# Side-chain changes in a minibinder against a bacterial Hpt domain

The site on this Hpt domain-containing protein from Pelagicoccus enzymogenes sets leucine, methionine and valine side chains among acidic and basic ones. A binder has to cover the nonpolar patches while accommodating both kinds of charge and the polar groups nearby.

Target sequence: MKDSSRHELKLFAAESLLSRLMDDEELMRKVLQACLQDLSRNFELLKSSVEAGDESTAGKVAHTLKGSAKNADLRALAAIALEIEEGLKAGDRVGVERRLEDLSTVVRDSIREVERYLTGI

Starting 66-residue minibinder: SSSLVEEIIALFRRLEPREPDDGTRSMMEIILDDARGGDERILTILIRLFPDNEEIPRLARELLRQ

Computed backbone of the complex, before any changes:
């Protein structure tokens, strides 16, 4: 069985984000704290929008989630958010719902990695 | 406050909200609200954070040349 390791993306590329912020640890913490709030809010809105059949809102929220994740170097999250955005545009509701299961796991794991960074453990 | 700080604020205010929102504005607000490190550092951060945005890195590079 072949793993897709060449497409495996980091949950959180912390060293990349820190470098993009010119090694400013205090700014890094501010960015990550805001990111945690945005991720939780947008994930919940995405779930509720898909459940309500509001595909327009779901598409906009998936786009925002992708952009926010890219900004914070949450690369696995950004990739799944893109897949959901594309599925919504294609009207693939079953595929979107399946990817929401994956997204739920990746969001929780990404938040855990960011929180671990913020606490230094 | 330096004239370069005023240019950064003017740059930020010229950016229209985008639809759909891609999180760029929220990130810029965090960066610009952090007064530490001076103008050149802030502009360099903006260039590094938004390499795929055409307007932000271009304007930041123009401000750095001044």
């Amino acid at each position: 069985m072949k793993d897709s390791s060449r497409h495996e993306l980091k949950l959180f590329a912390a060293e990349s984000l820190l470098s993009r912020l010119m090694d400013d640890e205090e700014l890094m913490r501010k960015v990550l704290q805001a990111c945690l709030q945005d991720l939780s809010r947008n994930f919940e809105l995405l779930k509720s929008s898909v459940e309500a059949g509001d595909e327009s809102t779901a598409g906009k929220v998936a786009h925002t989630l992708k952009g926010s994740a890219k900004n914070a170097d949450l690369r696995a999250l950004a990739a799944i958010a893109l897949e959901i955005e594309e599925g919504l545009k294609a009207g693939d509701r079953v595929g979107v719902e399946r990817r929401l299961e994956d997204l739920s796991t990746v969001v929780r794991d990404s938040i855990r990695e960011v929180e671990r960074y913020l606490t230094g453990i | 406050s330096s004239s370069l700080v005023e240019e950064i604020i003017a740059l930020f205010r010229r950016l229209e909200p985008r639809e759909p929102d891609d999180g760029t504005r929220s990130m810029m607000e965090i960066i610009l609200d952090d007064a530490r490190g001076g103008d050149e550092r802030i502009l360099t951060i903006l260039i590094r954070l938004f390499p795929d945005n055409e307007e932000i890195p271009r304007l930041a590079r123009e401000l750095l040349r001044q």

All structures and effects on binding described here were computed, and are best read as plausible estimates rather than measurements.

In the starting model, a binder loop lay along target H63, T64 and N71. Binder helix 2 covered target L27, K30 and V31, and helix 3 met target S19 through M22. Each mutant was made from the best design at that point, the current lead, and compared with it.

## The loop and helices 2 and 3

The double substitution G23→T and T24→S was strongly disfavored by the calculation. The backbone of binder G23 had hydrogen-bonded to target N71, which binder T24 only grazed, and the mutant could not be placed reliably. A branched side chain may have disturbed a backbone shape suited to glycine, although neither change was tested alone.

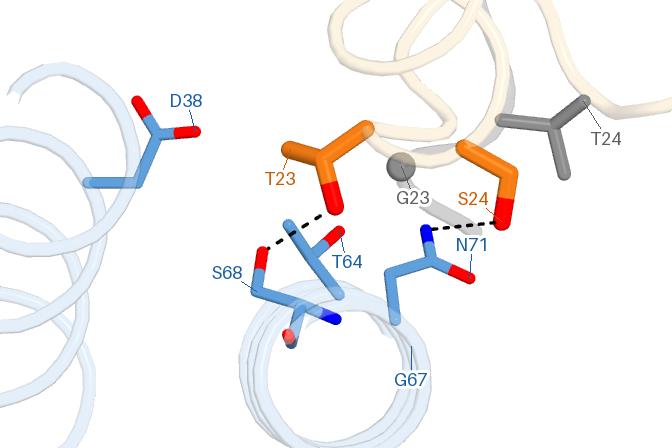
G23→T and T24→S near target T64, S68 and N71, with old side chains in gray, new ones in orange and target residues in blue. The close-ups each come from a single predicted structure, whose polar contacts are dashed; a bond that most other predictions lack is treated as absent in the text.

The calculation favored L49→V, which became the current lead. Binder L49 had rested against target R20 and L21, whereas valine kept only the backbone hydrogen bond to R20. Binder R48 gained a hydrogen bond to target S19. The shorter side chain may have let helix 3 settle more comfortably.

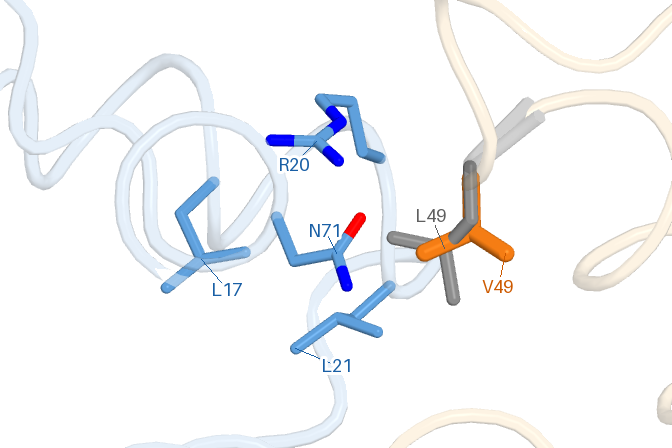
L49→V beside target R20 and L21.

S26→K with R36→Y was heavily disfavored. The lysine formed a salt bridge with target D38 but lay near the like charge of binder-facing R41, as numbered in the target. The tyrosine gave up the salt bridges that binder R36 had made with target D24 and E26, and the binder loop lost its backbone hydrogen bonds to target T64 and N71. The new ion pair apparently could not offset these losses.

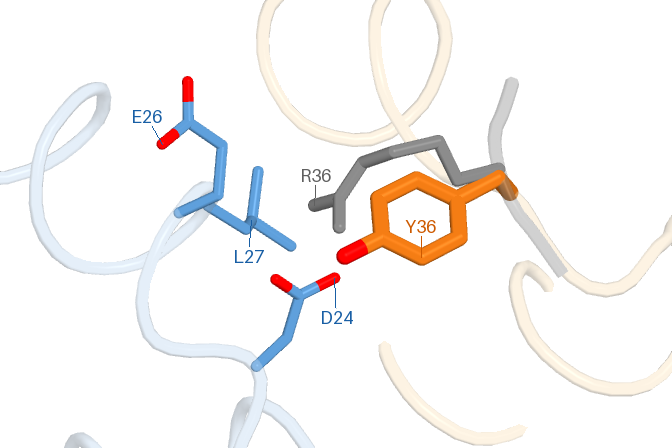
R36→Y beside target D24, E26 and L27.

Pairing R41→S with I45→L was also strongly disfavored, leaving no dependable model of the complex. Binder R41 had lain against target M22 and hydrogen-bonded to its backbone, while binder I45 covered target L21 and M22. Serine's short reach or leucine's different branching could have loosened this patch.

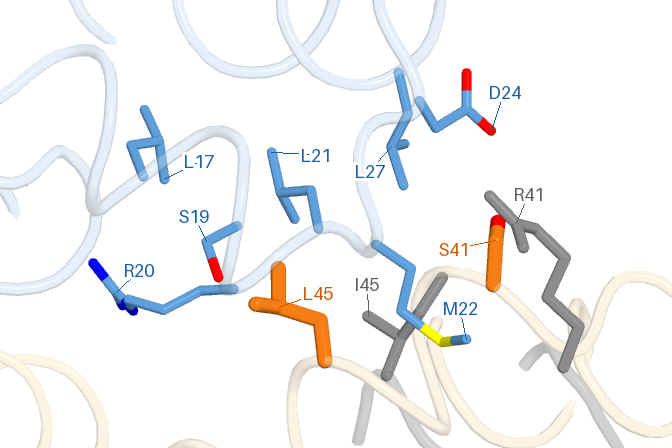
R41→S and I45→L near target L21 and M22, with the mutant laid onto the earlier design's pose.

The calculation disfavored D21→T with I31→S by a wide margin, and the binding position became uncertain. Binder D21 had made a backbone hydrogen bond to target T64, and binder I31 had lightly touched target L27. Such modest side-chain contacts did not explain the result, so the binder's own shape may have suffered.

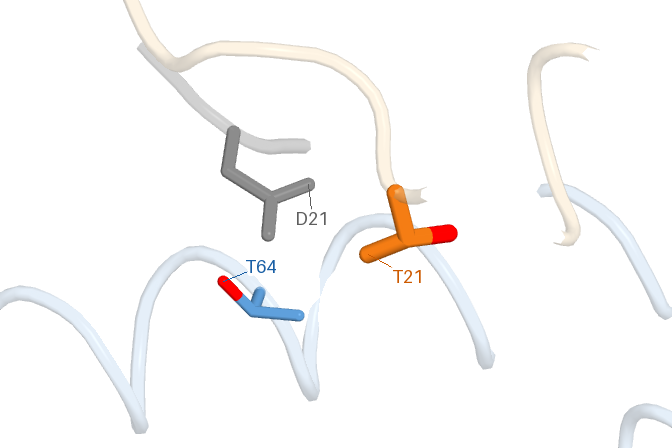
D21→T beside target T64, with the mutant laid onto the earlier design's pose.

E7→R together with I30→V was favored, and both were carried forward. Binder position 7, in helix 1, had no stable target contact in either form. Valine at binder position 30 sat against target K30 and V31 as isoleucine had, while binder I31 settled onto target L27 and binder S26 gained a hydrogen bond to target D38. The smaller residue may have improved the fit, but the effect of the charge reversal could not be separated from it.

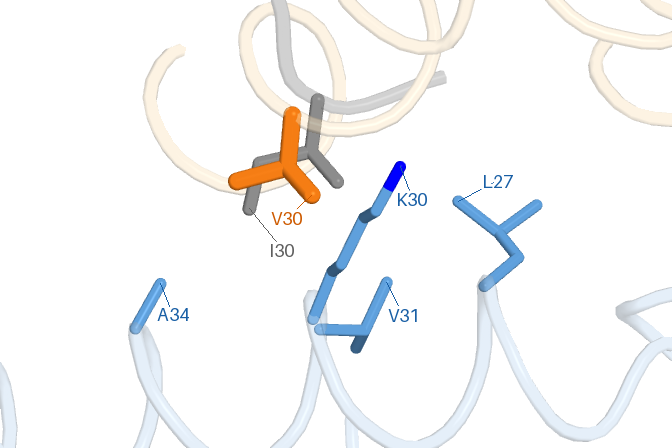
I30→V beside target L27, K30, V31 and A34.

D22→T was disfavored. Binder D22 had brushed the target surface from H63 to N71, whereas threonine only skimmed target D38 and T64. Binder P20 lost contact with target H63, and binder D21 lost its hydrogen bond to target T64. The aspartate therefore seemed to help position its neighbors.

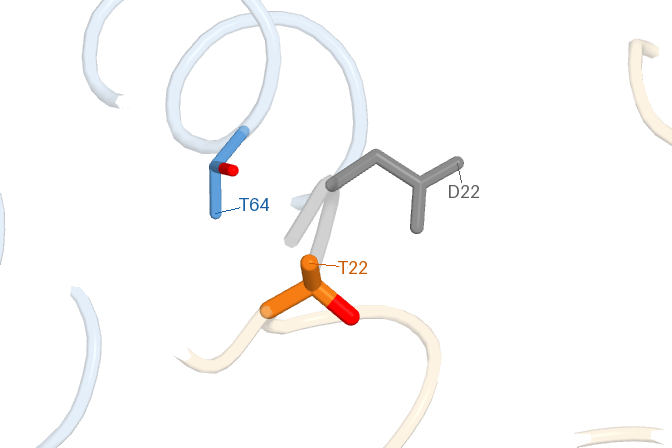
D22→T near target T64, with the old binder laid onto the new pose.

The calculation favored V30→A with D34→H, and this mutant became the current lead. Binder D34 had paired with target K30 but sat close to the like charge of target D24. Histidine, which is largely uncharged and can donate or accept hydrogen bonds, bonded to both and lay against target E26 and L27 as well. Alanine kept the contact with target V31, and binder G23 gained a backbone hydrogen bond to target S68, although binder R36 lost its salt bridge to target D24. Relief of charge repulsion was a plausible contributor, but neither substitution was isolated.

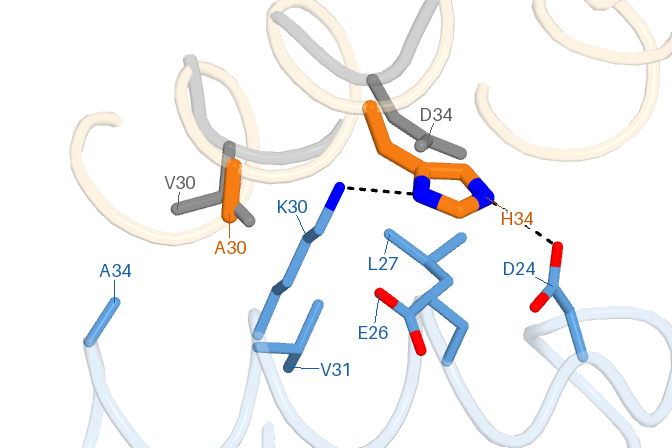
D34→H and V30→A among target D24, E26, L27, K30, V31 and A34.

## Contacts around target H63 and N71

P20→G combined with M27→I was strongly disfavored. Binder P20 had rested on target H63, where glycine made no lasting contact. Isoleucine kept the contacts of binder M27 with target V31 and N71 but no longer reached A72. Replacing a rigid proline with glycine may also have slackened the loop.

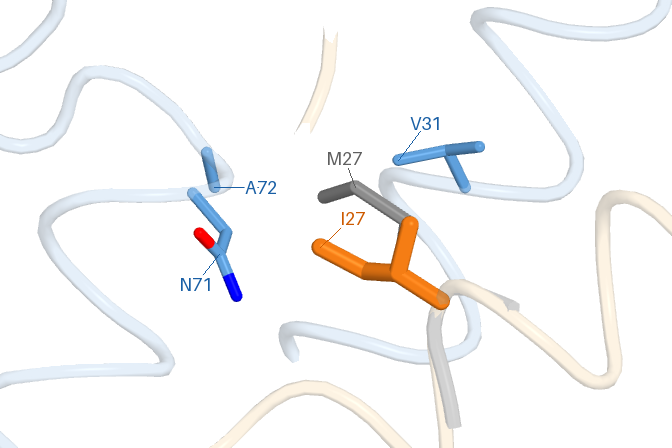
M27→I beside target V31, N71 and A72.

On its own, D22→P was heavily disfavored by the calculation. The proline made only glancing contact with target D38 and R41. Binder P20 came away from target H63, and the backbone hydrogen bonds from binder D21 to target T64 and from binder G23 to target S68 disappeared. As with threonine, replacing the aspartate appeared to displace the loop.

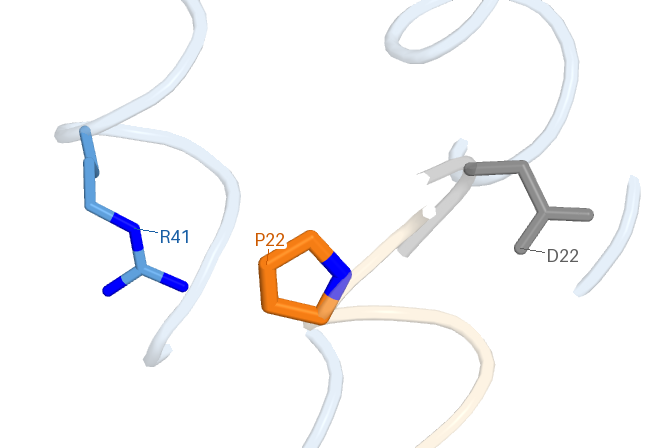
D22→P near target R41, with the old binder laid onto the new pose.

## The nonpolar surface at target M22, L27 and V31

A30→I with I45→K was strongly disfavored and yielded no credible binding arrangement. Binder A30 had touched target V31, and binder I45 had covered target M22 and L27. Since earlier designs had accommodated isoleucine at position 30, placing a charged lysine on the nonpolar patch was the likelier problem, though this was not tested separately.

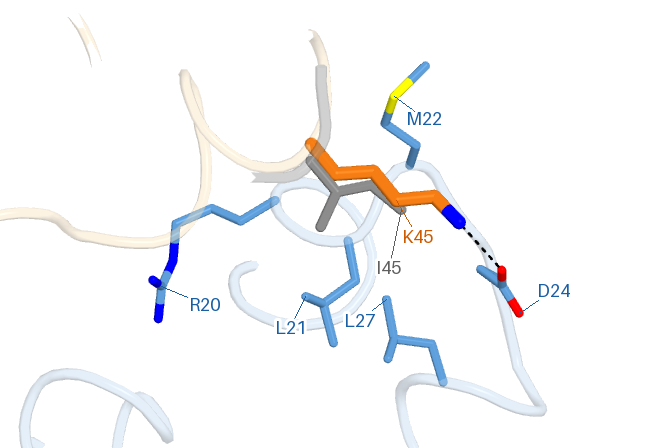
I45→K near target L21, M22 and L27.

The calculation sharply disfavored A30→M with F50→M, again without settling on a position for the binder. A long side chain replaced the alanine facing target V31, and a flexible one replaced the aromatic ring against target N71. Either crowding or loss of the ring could have been responsible.

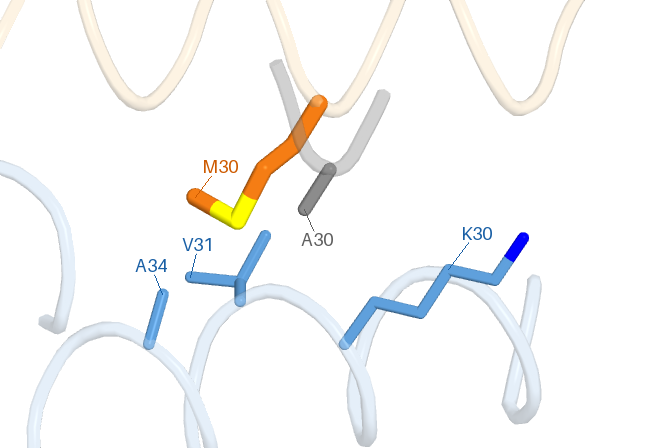
A30→M beside target K30, V31 and A34.

I31→V with R41→K was strongly disfavored as well, and its complex was too uncertain to interpret. Binder I31 had contacted target L27, while binder R41 lay on target M22 and by now formed a salt bridge with target D24. Nonpolar character and positive charge were both conserved, suggesting that reach or shape mattered at one or both positions.

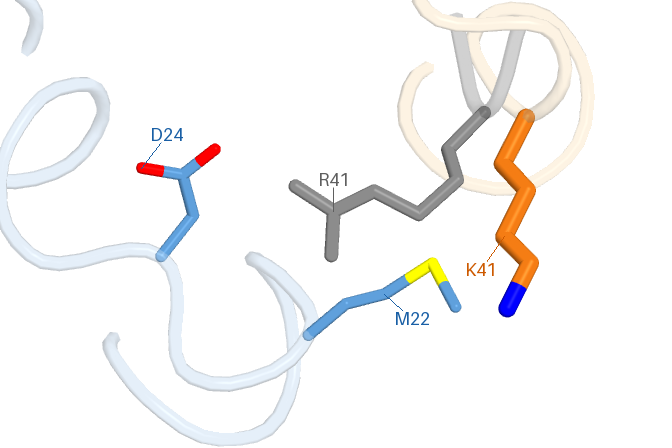
R41→K beside target M22 and D24.

For R41→G with F50→W, the calculation was highly unfavorable and produced no reliable placement. Glycine removed the side chain that had spanned target M22 and D24, and tryptophan enlarged the ring facing target N71. Every mutant lacking binder R41 had fared badly, but each carried a second substitution.

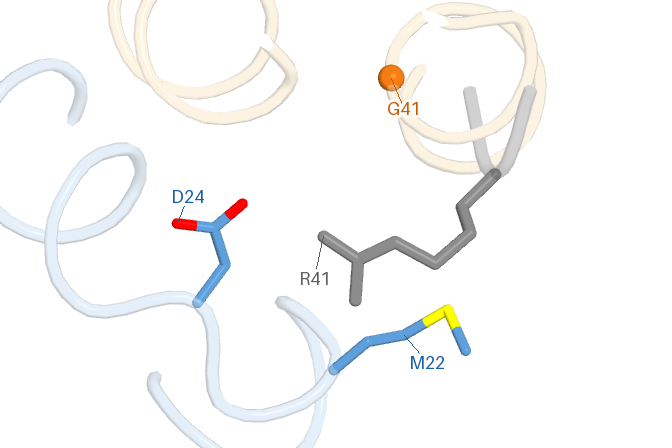
R41→G beside target M22 and D24, with the mutant laid onto the earlier design's pose.

## The target surface from H63 to A72 and the adjoining helix

D21→L with D22→E was disfavored by a large margin. The leucine kept the backbone hydrogen bond to target T64, and the glutamate still brushed target H63, T64 and G67. However, contacts were lost between binder P20 and target H63, binder H34 and target K30, and binder D52 and target K70. Negative charge at binder position 22 was not enough in this pairing, perhaps because the loop needed the shorter aspartates.

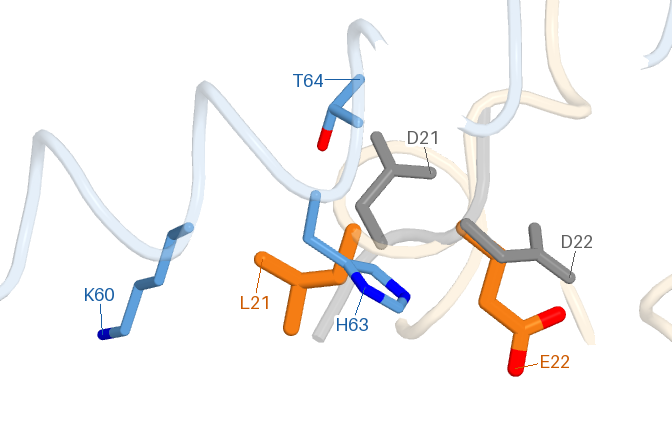
D22→E and D21→L near target K60, H63 and T64.

M27→I alone was neither clearly favored nor disfavored, and the current lead was retained. Isoleucine again contacted target V31 and N71 without reaching A72, and binder V49 lost touch with target L21. This tolerance suggested that the earlier penalty for P20→G with M27→I came mainly from the glycine, or from the combination.

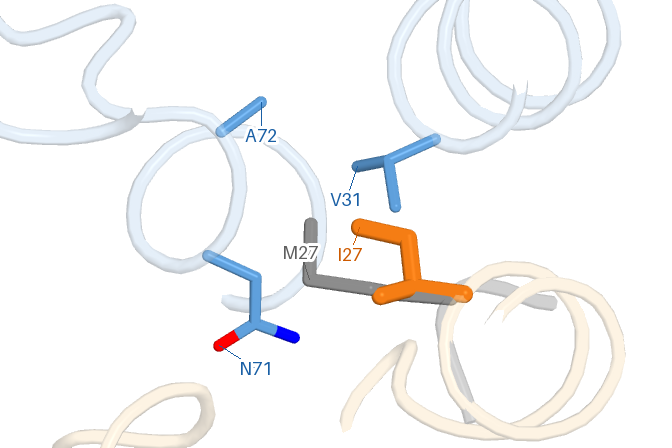
M27→I beside target V31, N71 and A72.

The calculation strongly disfavored A30→Y with I31→F, for which no trustworthy complex emerged. Binder A30 and I31 had fitted against target V31 and L27, respectively. Adjacent aromatic rings were probably too bulky for the space between the helices.

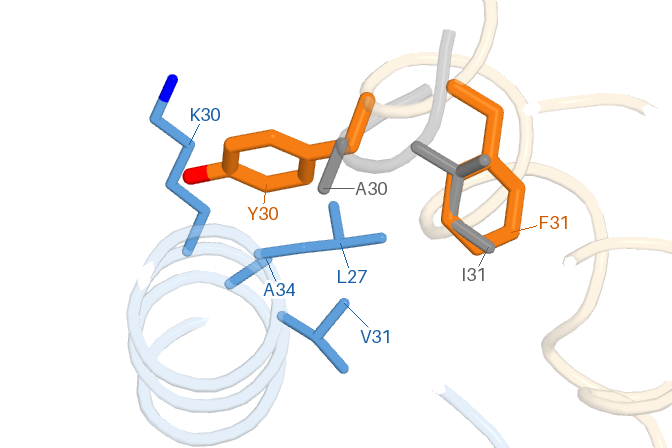
A30→Y and I31→F beside target L27, K30, V31 and A34.

F50→W with D52→Y was heavily disfavored, with the binder's position left unresolved. Binder F50 had rested on target N71, and binder D52 had formed a salt bridge with target K70 that tyrosine could not reproduce. The lost charge, the added bulk or both may have been responsible.

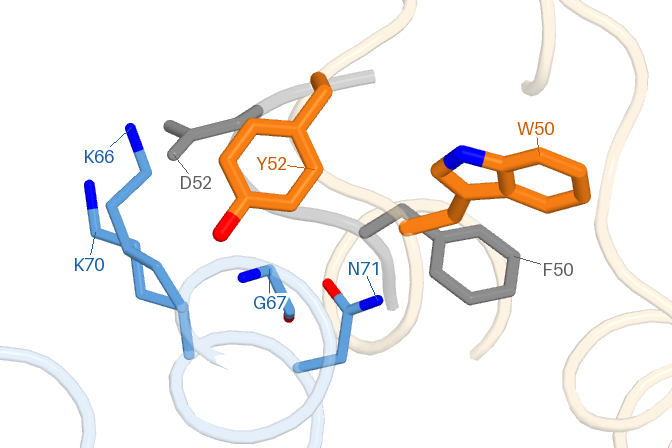
D52→Y and F50→W near target K70 and N71, with the mutant laid onto the earlier design's pose.

## What the predictions favor at this site

The best design carried E7→R, I30→A (by way of valine), D34→H and L49→V. The calculation favored it far above the starting design and modelled its interface with confidence.

Final sequence: SSSLVERIIALFRRLEPREPDDGTRSMMEAILDHARGGDERILTILIRVFPDNEEIPRLARELLRQ

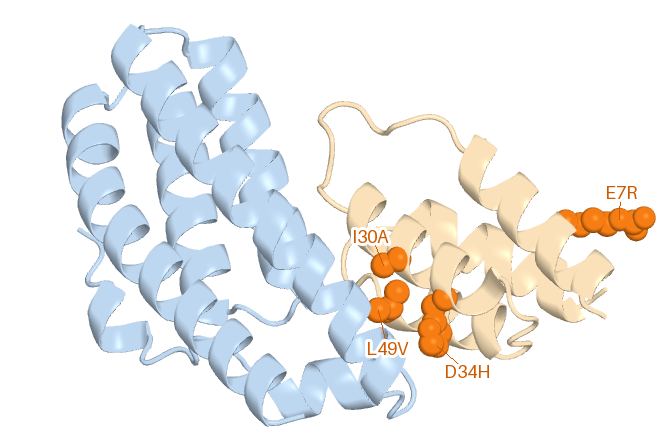
The final complex, with the target in pale blue, the binder in pale orange and side chains that differ from the start as orange spheres.

The predictions favored compact nonpolar side chains on the target's hydrophobic surface: binder A30 against target V31, binder I31 and I45 against target L27 and M22, and binder V49 against target L21. Methionine and isoleucine served about equally at binder position 27.

Around that surface, the favored design placed binder H34 between target D24 and K30, binder R41 across target M22 and D24, binder F50 on target N71 and binder D52 opposite target K70. In the loop, it kept binder P20 on target H63 and an aspartate at position 22, with the backbones of binder D21 and G23 bonded to target T64, S68 and N71.

The predictions argued most directly against replacing binder D22. On the less certain evidence of paired substitutions, they also argued against glycine at binder position 20, large side chains at 30 and 31, a charge at 45, tryptophan at 50, and loss of the arginine at 41 or the acid at 52.